Scientist: The surface this nanobody covers is a patch of helices and loops on a CdiI immunity protein domain-containing protein from Methylobacterium.

The target is: MQQPPEFKKFSLQFYSGILDDVETEEELIDTVLSPFQDEQQRSRLRSYLNTIIQDDIDDKELQSIWWSSSADTVFRDSFGLRQLLKMARDRL

The starting nanobody is: EVQLVESGGGLVQPGRSLTLSCAASGFTFIKFNMGWYRQAPGKQRELVAAIDDTIASYADSVKGRFTISRDNAKNSIYLQMNSLRPEDTALYYCAAERKNIPQMYWGQGTQVTVSS

Predicted complex (target, then binder):
Amino acid sequence: MQQPPEFKKFSLQFYSGILDDVETEEELIDTVLSPFQDEQQRSRLRSYLNTIIQDDIDDKELQSIWWSSSADTVFRDSFGLRQLLKMARDRL
Amino acid sequence: EVQLVESGGGLVQPGRSLTLSCAASGFTFIKFNMGWYRQAPGKQRELVAAIDDTIASYADSVKGRFTISRDNAKNSIYLQMNSLRPEDTALYYCAAERKNIPQMYWGQGTQVTVSS
């Protein structure tokens, strides 16, 4: 399955140096979602995030999705990744 | 812009020592907790050692043999690995993490191979 343009745009917001530019996870989420003002883009991103965080997507597959994205940050484990993606989905 | 560059890996005999180094750039080094992770083929990555400003911690399998240290003036961390064993064979990664944010920066790794 190809990653949709909205997910590529989303993952690009996790730029090199971002962890120095934010102080909290909430601020990180606000920062990475700030370019998503168009409701159709928000809806398509929300839908995709909801799809990949379902229980039938195992931890290895989810990490592979993230590691193949445009993000410059990584996660220690799949739990943290799932939690961040759920937070982003819920804020869209 | 953010870089974590590991060095010092190699092929060594059991019982010998190696020192790994990690040079960091592109972020405010003192804001981050630093650590060493390793991954052997077919296994999950595991934490080996971590250091905040003052306190080091270690995986049980390396306690007493490995020592992590930090030099803020050089934006670097080191891993002194003594009494190396074949099970220490892995790709060793440098990592940088803020306490409040679950994401991290991750290096490309340096290979350590312990074989007779």

How do they meet?

Colleague: Mostly through the binder's CDR3 loop, which lies across target stretches F14 to E25 and T73 to R76, with CDR1 and some framework alongside. Numbering is sequential along each chain, without an antibody scheme. All structures and outcomes here are computed predictions, not measurements.

Scientist: Call the best design at each point the parent. Would R98L hurt the binder's grip?

Colleague: Yes, it is predicted to weaken binding greatly. In CDR3, R98 hydrogen-bonds to the backbone of target L19 and V22 and forms a salt bridge with E23. Leucine's side chain can do neither, which may be why the mutant has no reliable placement.

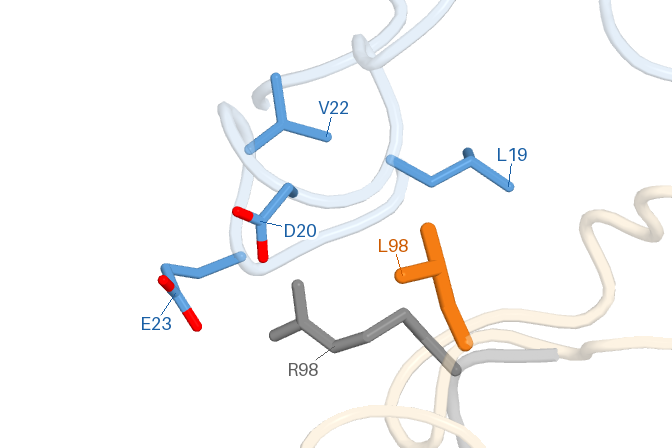
R98L laid onto the parent's pose near target L19, V22 and E23, with the old side chain gray, the new one orange and target residues blue. Each close-up shows one of several predicted models, with close polar atoms joined by dashes; only those that persist from model to model count as bonds in the text.

Scientist: Judge F27L+Q103L: does binding drop?

Colleague: No, predicted binding climbs, and this becomes the parent. In CDR3, L103 keeps glutamine's contacts with target F14, L19, T73 and F75 and adds L28 and V74, while binder M104 gains target F75. Position 27, in CDR1, only grazes target D20 either way. Leucine plausibly suits the greasy patch around 103, but neither mutation can be credited alone.

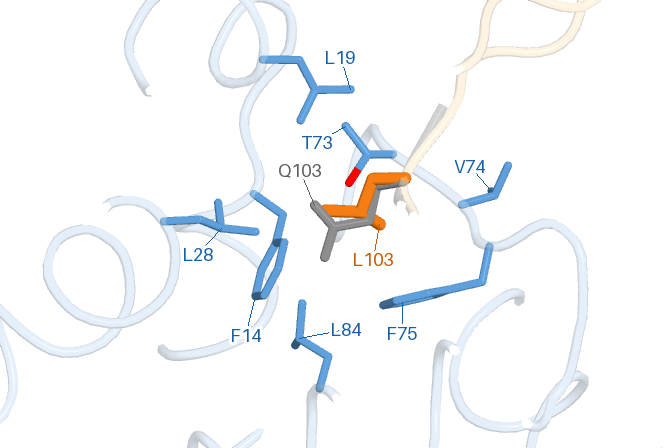
Q103L among target F14, L19, L28, T73, V74 and F75.

Scientist: Will the target be bound less tightly after I101D?

Colleague: Yes, far less tightly in the prediction. The parent's I101, in CDR3, rests on target T24, and the mutant cannot be placed with confidence. Aspartate probably suffers from bringing negative charge near target E23 and E25.

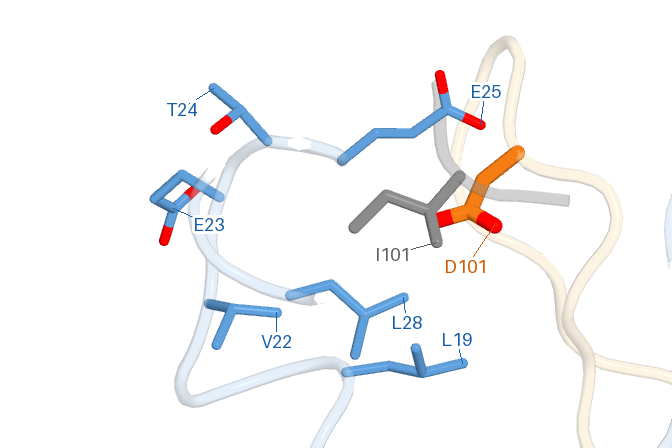
I101D beside target V22, E23, T24 and E25.

Scientist: Is it true that L103T would leave binding unaffected?

Colleague: No, binding is expected to rise, and T103 is carried forward. It gives up leucine's packing on target F14, L19, L28 and V74, but stays against T73 and F75 and hydrogen-bonds to T73 and the V74 backbone. A small hydroxyl-bearing side chain seems to gain more from these polar partners than leucine does from packing.

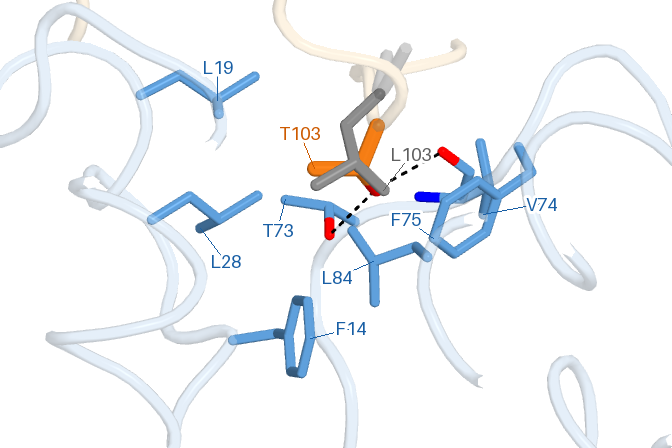
L103T with target F14, L19, T73, V74 and F75.

Scientist: How, does F32T change binding?

Colleague: It badly erodes predicted binding. F32, in CDR1, lies against target L19, whereas threonine makes no lasting contact. Binder K31 and R98 also lose hydrogen bonds to the backbone of target D20 and V22, respectively. The ring may both cover the leucine and steady neighbouring binder residues.

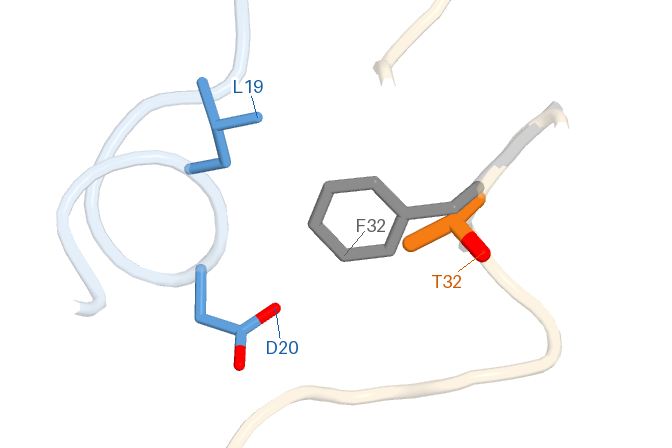
F32T next to target L19 and D20.

Scientist: Would you expect R98Q+I101L to help the binder engage?

Colleague: No, I expect it to hinder engagement severely, and no dependable pose emerges. Glutamine cannot keep arginine's salt bridge to target E23, and leucine reshapes the side chain lying along target V22, E23 and T24. The lost charge fits the R98L result, though either mutation could contribute.

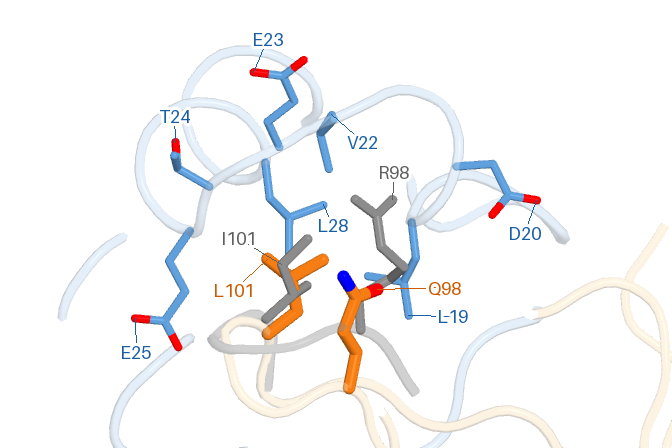
R98Q+I101L near target L19, V22, E23 and T24.

Scientist: Would T103M loosen the binder's hold?

Colleague: Yes, modelled binding weakens. Methionine reaches target F14, L19 and L84, but forfeits threonine's hydrogen bonds to target T73 and V74. Binder I101 also comes away from target V22 and E23. The added greasy contact apparently falls short of repaying those losses.

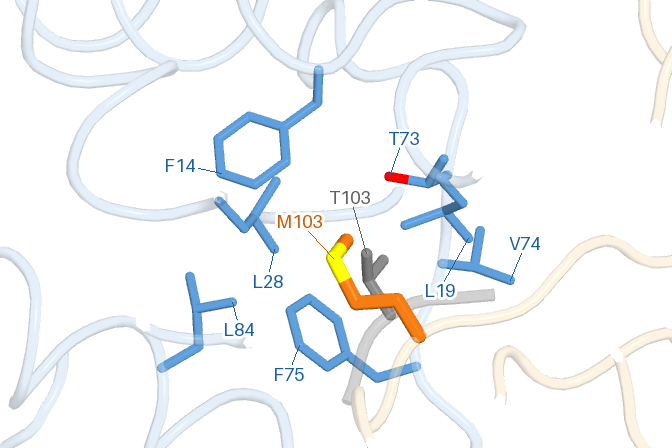
T103M among target F14, L19, T73, F75 and L84.

Scientist: What is your verdict on P102S: does binding fall?

Colleague: No, it is predicted to climb, so S102 joins the parent. Proline at this CDR3 position touches target E25, F75 and L84. Serine lets go of L84, keeps F75, and hydrogen-bonds to E25 through both backbone and side chain. Proline has neither a backbone NH nor a hydroxyl to offer that carboxylate, which likely explains the gain.

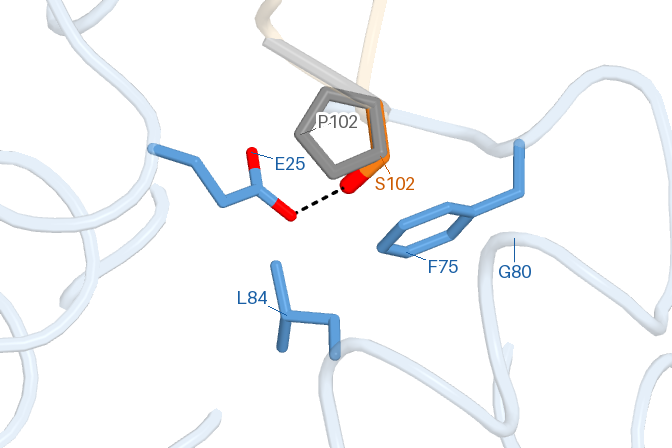
P102S with target E25, F75, G80 and L84.

Scientist: Will the target be held less tightly after L27Q+S102V?

Colleague: Yes, less tightly, as computed. Valine keeps the backbone bond to target E25 and touches L84, but loses the side-chain bond, and binder I101 leaves target V22. Q27 still only brushes target D20. The missing hydroxyl is a reasonable suspect, though the mutations are not separated.

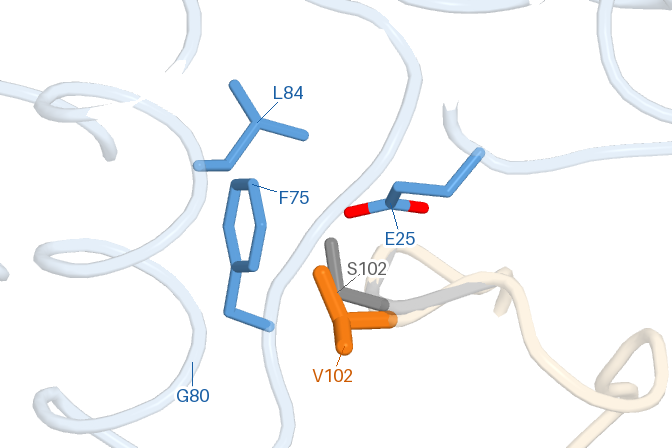
S102V beside target E25, F75 and L84.

Scientist: Is binding unaffected by S102R+Y105M?

Colleague: Yes, essentially unaffected in the prediction, so the parent stays. R102 keeps the backbone bond to target E25, forms a salt bridge with it, and reaches G80 and Q83. Further along CDR3, M105 touches only target T73, losing tyrosine's packing on L19 and its hydrogen bonds to the backbone of G17, I18 and L19. A gain may be cancelling a loss.

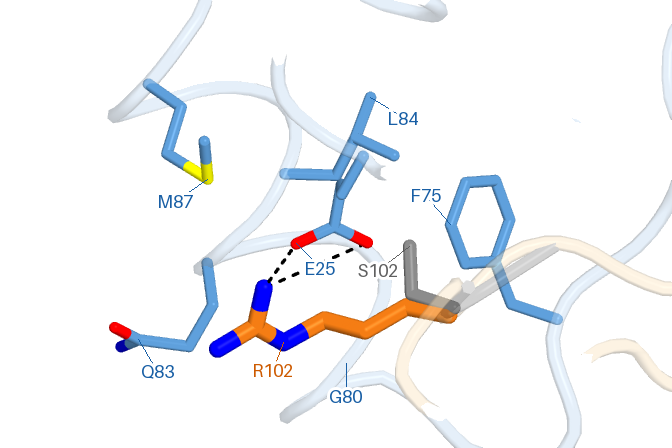
S102R near target E25, F75, G80 and Q83.

Scientist: Briefly, what does Y105W do to binding?

Colleague: It sharply erodes modelled binding. Tryptophan sits against target G17, L19 and T73 without tyrosine's bonds to the backbone. Methionine also lacks those bonds yet is tolerated alongside R102, so either that arginine compensates or tryptophan's bulk carries its own cost.

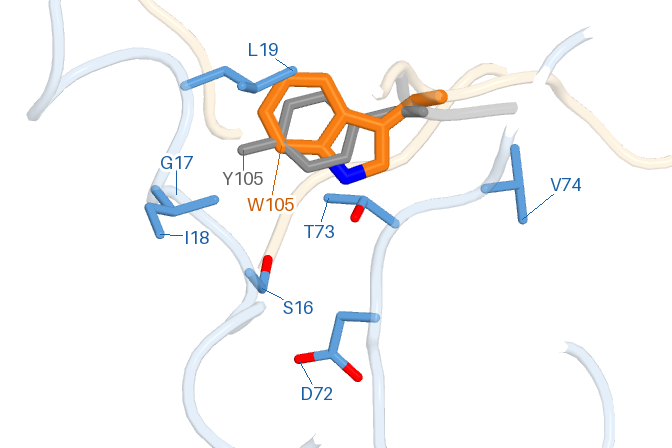
Y105W against target G17, I18, L19 and T73.

Scientist: Should L27M help the binder engage?

Colleague: No, predicted engagement seems unaffected, and L27 stays. Both side chains scarcely reach target D20, so the interface has little to gain or lose here.

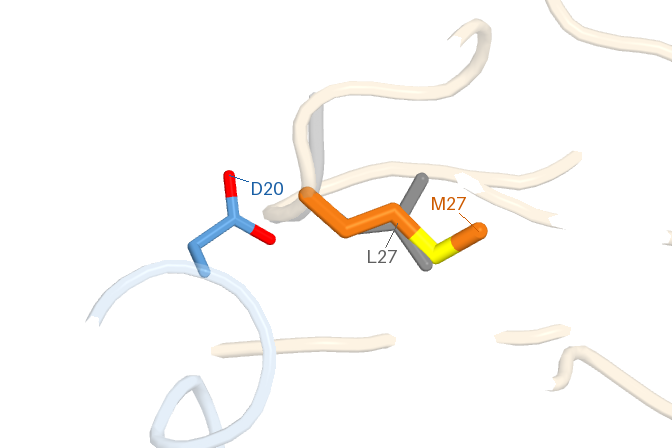
L27M near target D20.

Scientist: Would E97Y+M104L hurt the grip?

Colleague: No, binding is expected to hold steady, and the parent is unchanged. At the start of CDR3, Y97 trades a salt bridge with target R76 for packing against it. L104 preserves methionine's backbone pairing with target V74 and its packing on V74 and R76, and adds F75. Leucine seems able to do methionine's job, at least in this pair.

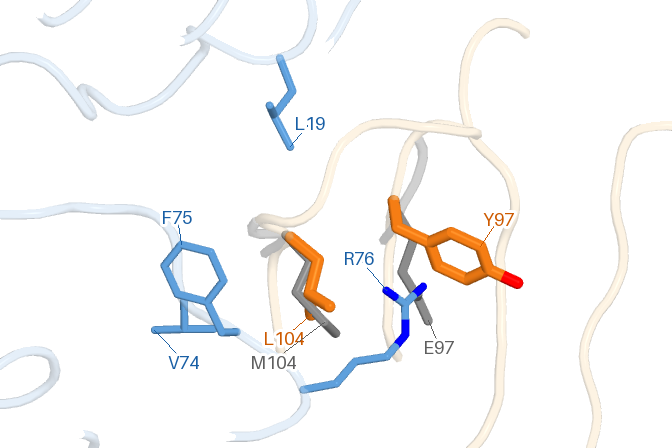
E97Y+M104L with target V74, F75 and R76.

Scientist: Judge I101Y+M104Y: does binding drop?

Colleague: Yes, predicted binding drops steeply. Large rings replace the aliphatic side chains covering target V22 to T24, and V74 and R76. Crowding is plausible, but without a trustworthy pose the contacts cannot say where the trouble lies.

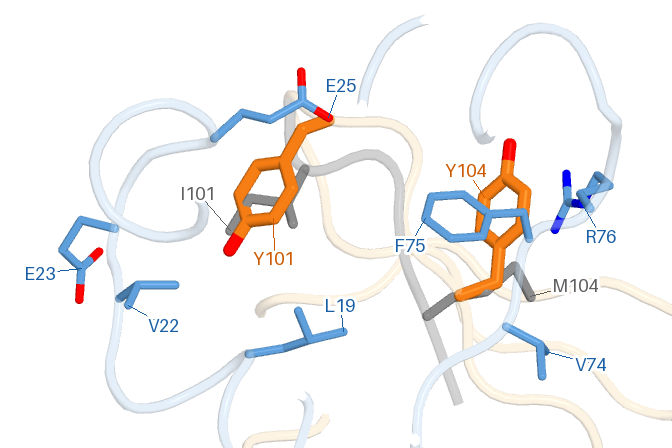
I101Y+M104Y near target V22, E23, V74 and R76.

Scientist: Will the target be bound less tightly after E97Y alone?

Colleague: No, about equally tightly in the model, and the parent keeps E97. Tyrosine loses the salt bridge and only skims target R76, while binder F32 gains contact with target D20. That salt bridge appears dispensable, perhaps because pairing charges also means stripping water from them.

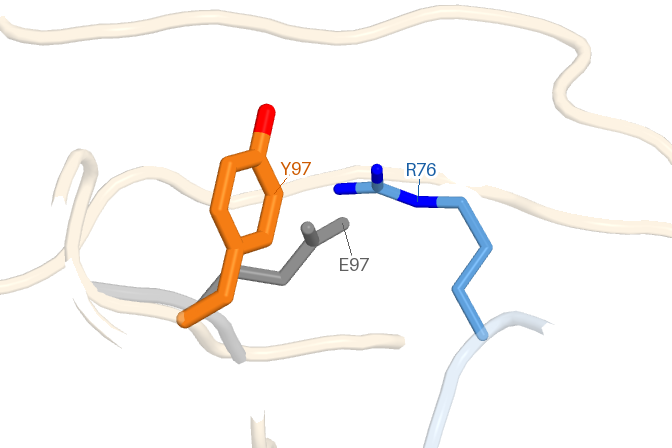
E97Y beside target R76.

Scientist: Is it true that R98G+T103Y would leave binding as it is?

Colleague: No, computed binding falls a long way, with no convincing placement. Glycine removes the arginine that ties down target L19, V22 and E23, and tyrosine puts a large ring where threonine bonds to target T73 and V74. Either could be responsible.

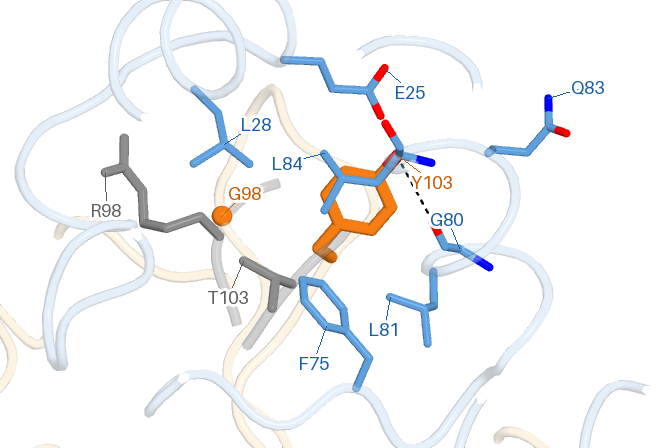
R98G+T103Y with target E25, L28, F75 and L84.

Scientist: In short, how does T103V change binding?

Colleague: It erodes predicted binding. Valine has nearly threonine's shape, with a methyl in place of the hydroxyl. It gains packing on target F14, L19 and L28 but loses the hydrogen bonds to T73 and V74. This suggests that threonine's advantage comes from its hydroxyl more than its size.

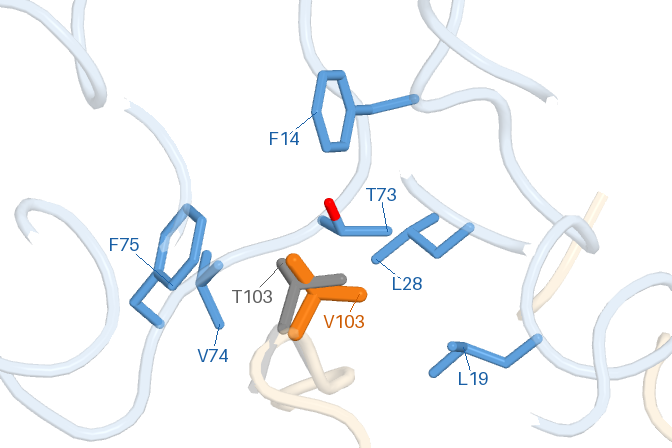
T103V among target F14, L19, L28, T73 and V74.

Scientist: Would you expect E97N+I101M to help engagement?

Colleague: No, it is predicted to hinder it greatly. N97 swaps the salt bridge with target R76 for a hydrogen bond, while M101 keeps target V22, E23 and T24 and adds E25. These contacts do not explain so large a loss. The tolerance of E97Y casts suspicion on methionine, but asparagine may behave differently from tyrosine.

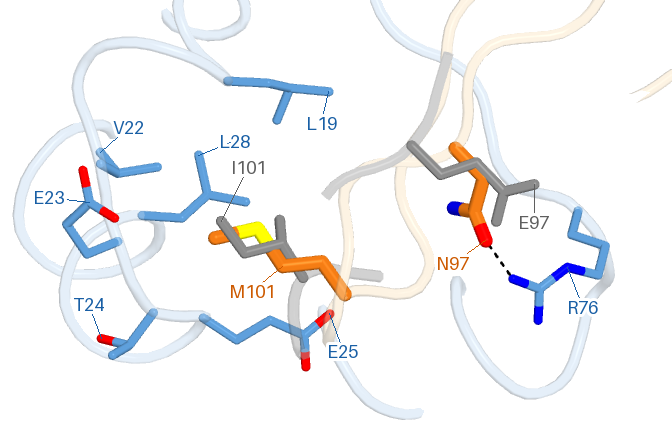
E97N+I101M near target V22, E23, T24, E25 and R76.

Scientist: Would M104T hurt the binder's grip?

Colleague: Yes, it weakens modelled binding. Threonine retains the backbone pairing with target V74 and even adds a hydrogen bond to that backbone, but loses the packing on V74 and R76. Here a longer nonpolar side chain seems worth more than the added bond.

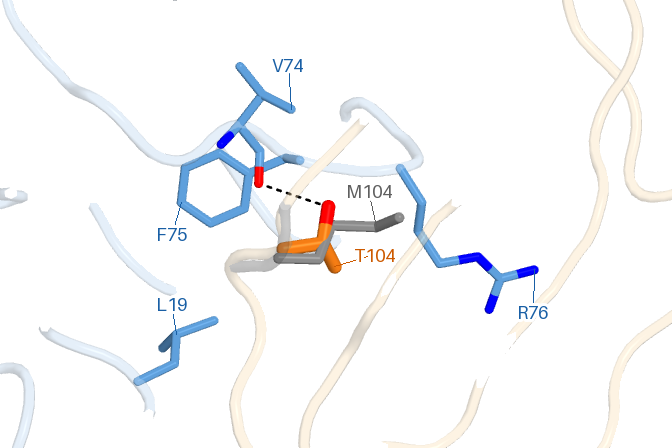
M104T beside target V74, F75 and R76.

Scientist: Which design comes out best overall?

Colleague: The one carrying F27L+P102S+Q103T relative to the start. It is predicted to bind far better than the starting nanobody, with a confidently modelled interface.

Its sequence is: EVQLVESGGGLVQPGRSLTLSCAASGLTFIKFNMGWYRQAPGKQRELVAAIDDTIASYADSVKGRFTISRDNAKNSIYLQMNSLRPEDTALYYCAAERKNISTMYWGQGTQVTVSS

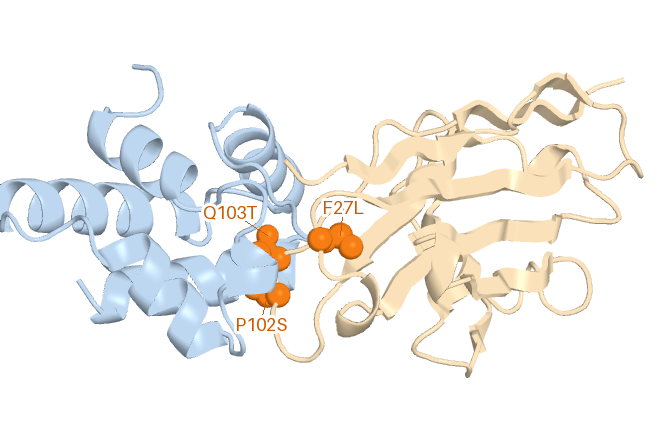
The whole final complex, with the target pale blue, the binder pale orange and the side chains that differ from the start as orange spheres.

Scientist: So what does this target want from a binder?

Colleague: The predictions favor a CDR3 that combines well-placed hydrogen bonds with moderate nonpolar packing. That means arginine at 98 for target E23 and the nearby backbone, serine at 102 for target E25, threonine at 103 for target T73 and V74, and tyrosine at 105 for the target backbone from G17 to L19. Arginine at 102 with methionine at 105 does about as well. For packing, they favor phenylalanine at 32 on target L19, isoleucine at 101 along target V22 to T24, and methionine or perhaps leucine at 104 over target V74 and R76.

Binder positions 27 and 97 tolerate some change. The predictions argue against replacing binder R98, putting an acid at 101, shrinking 32 or 104 to threonine, enlarging 105 to tryptophan, or trading the hydroxyl at 103 for more greasy contact.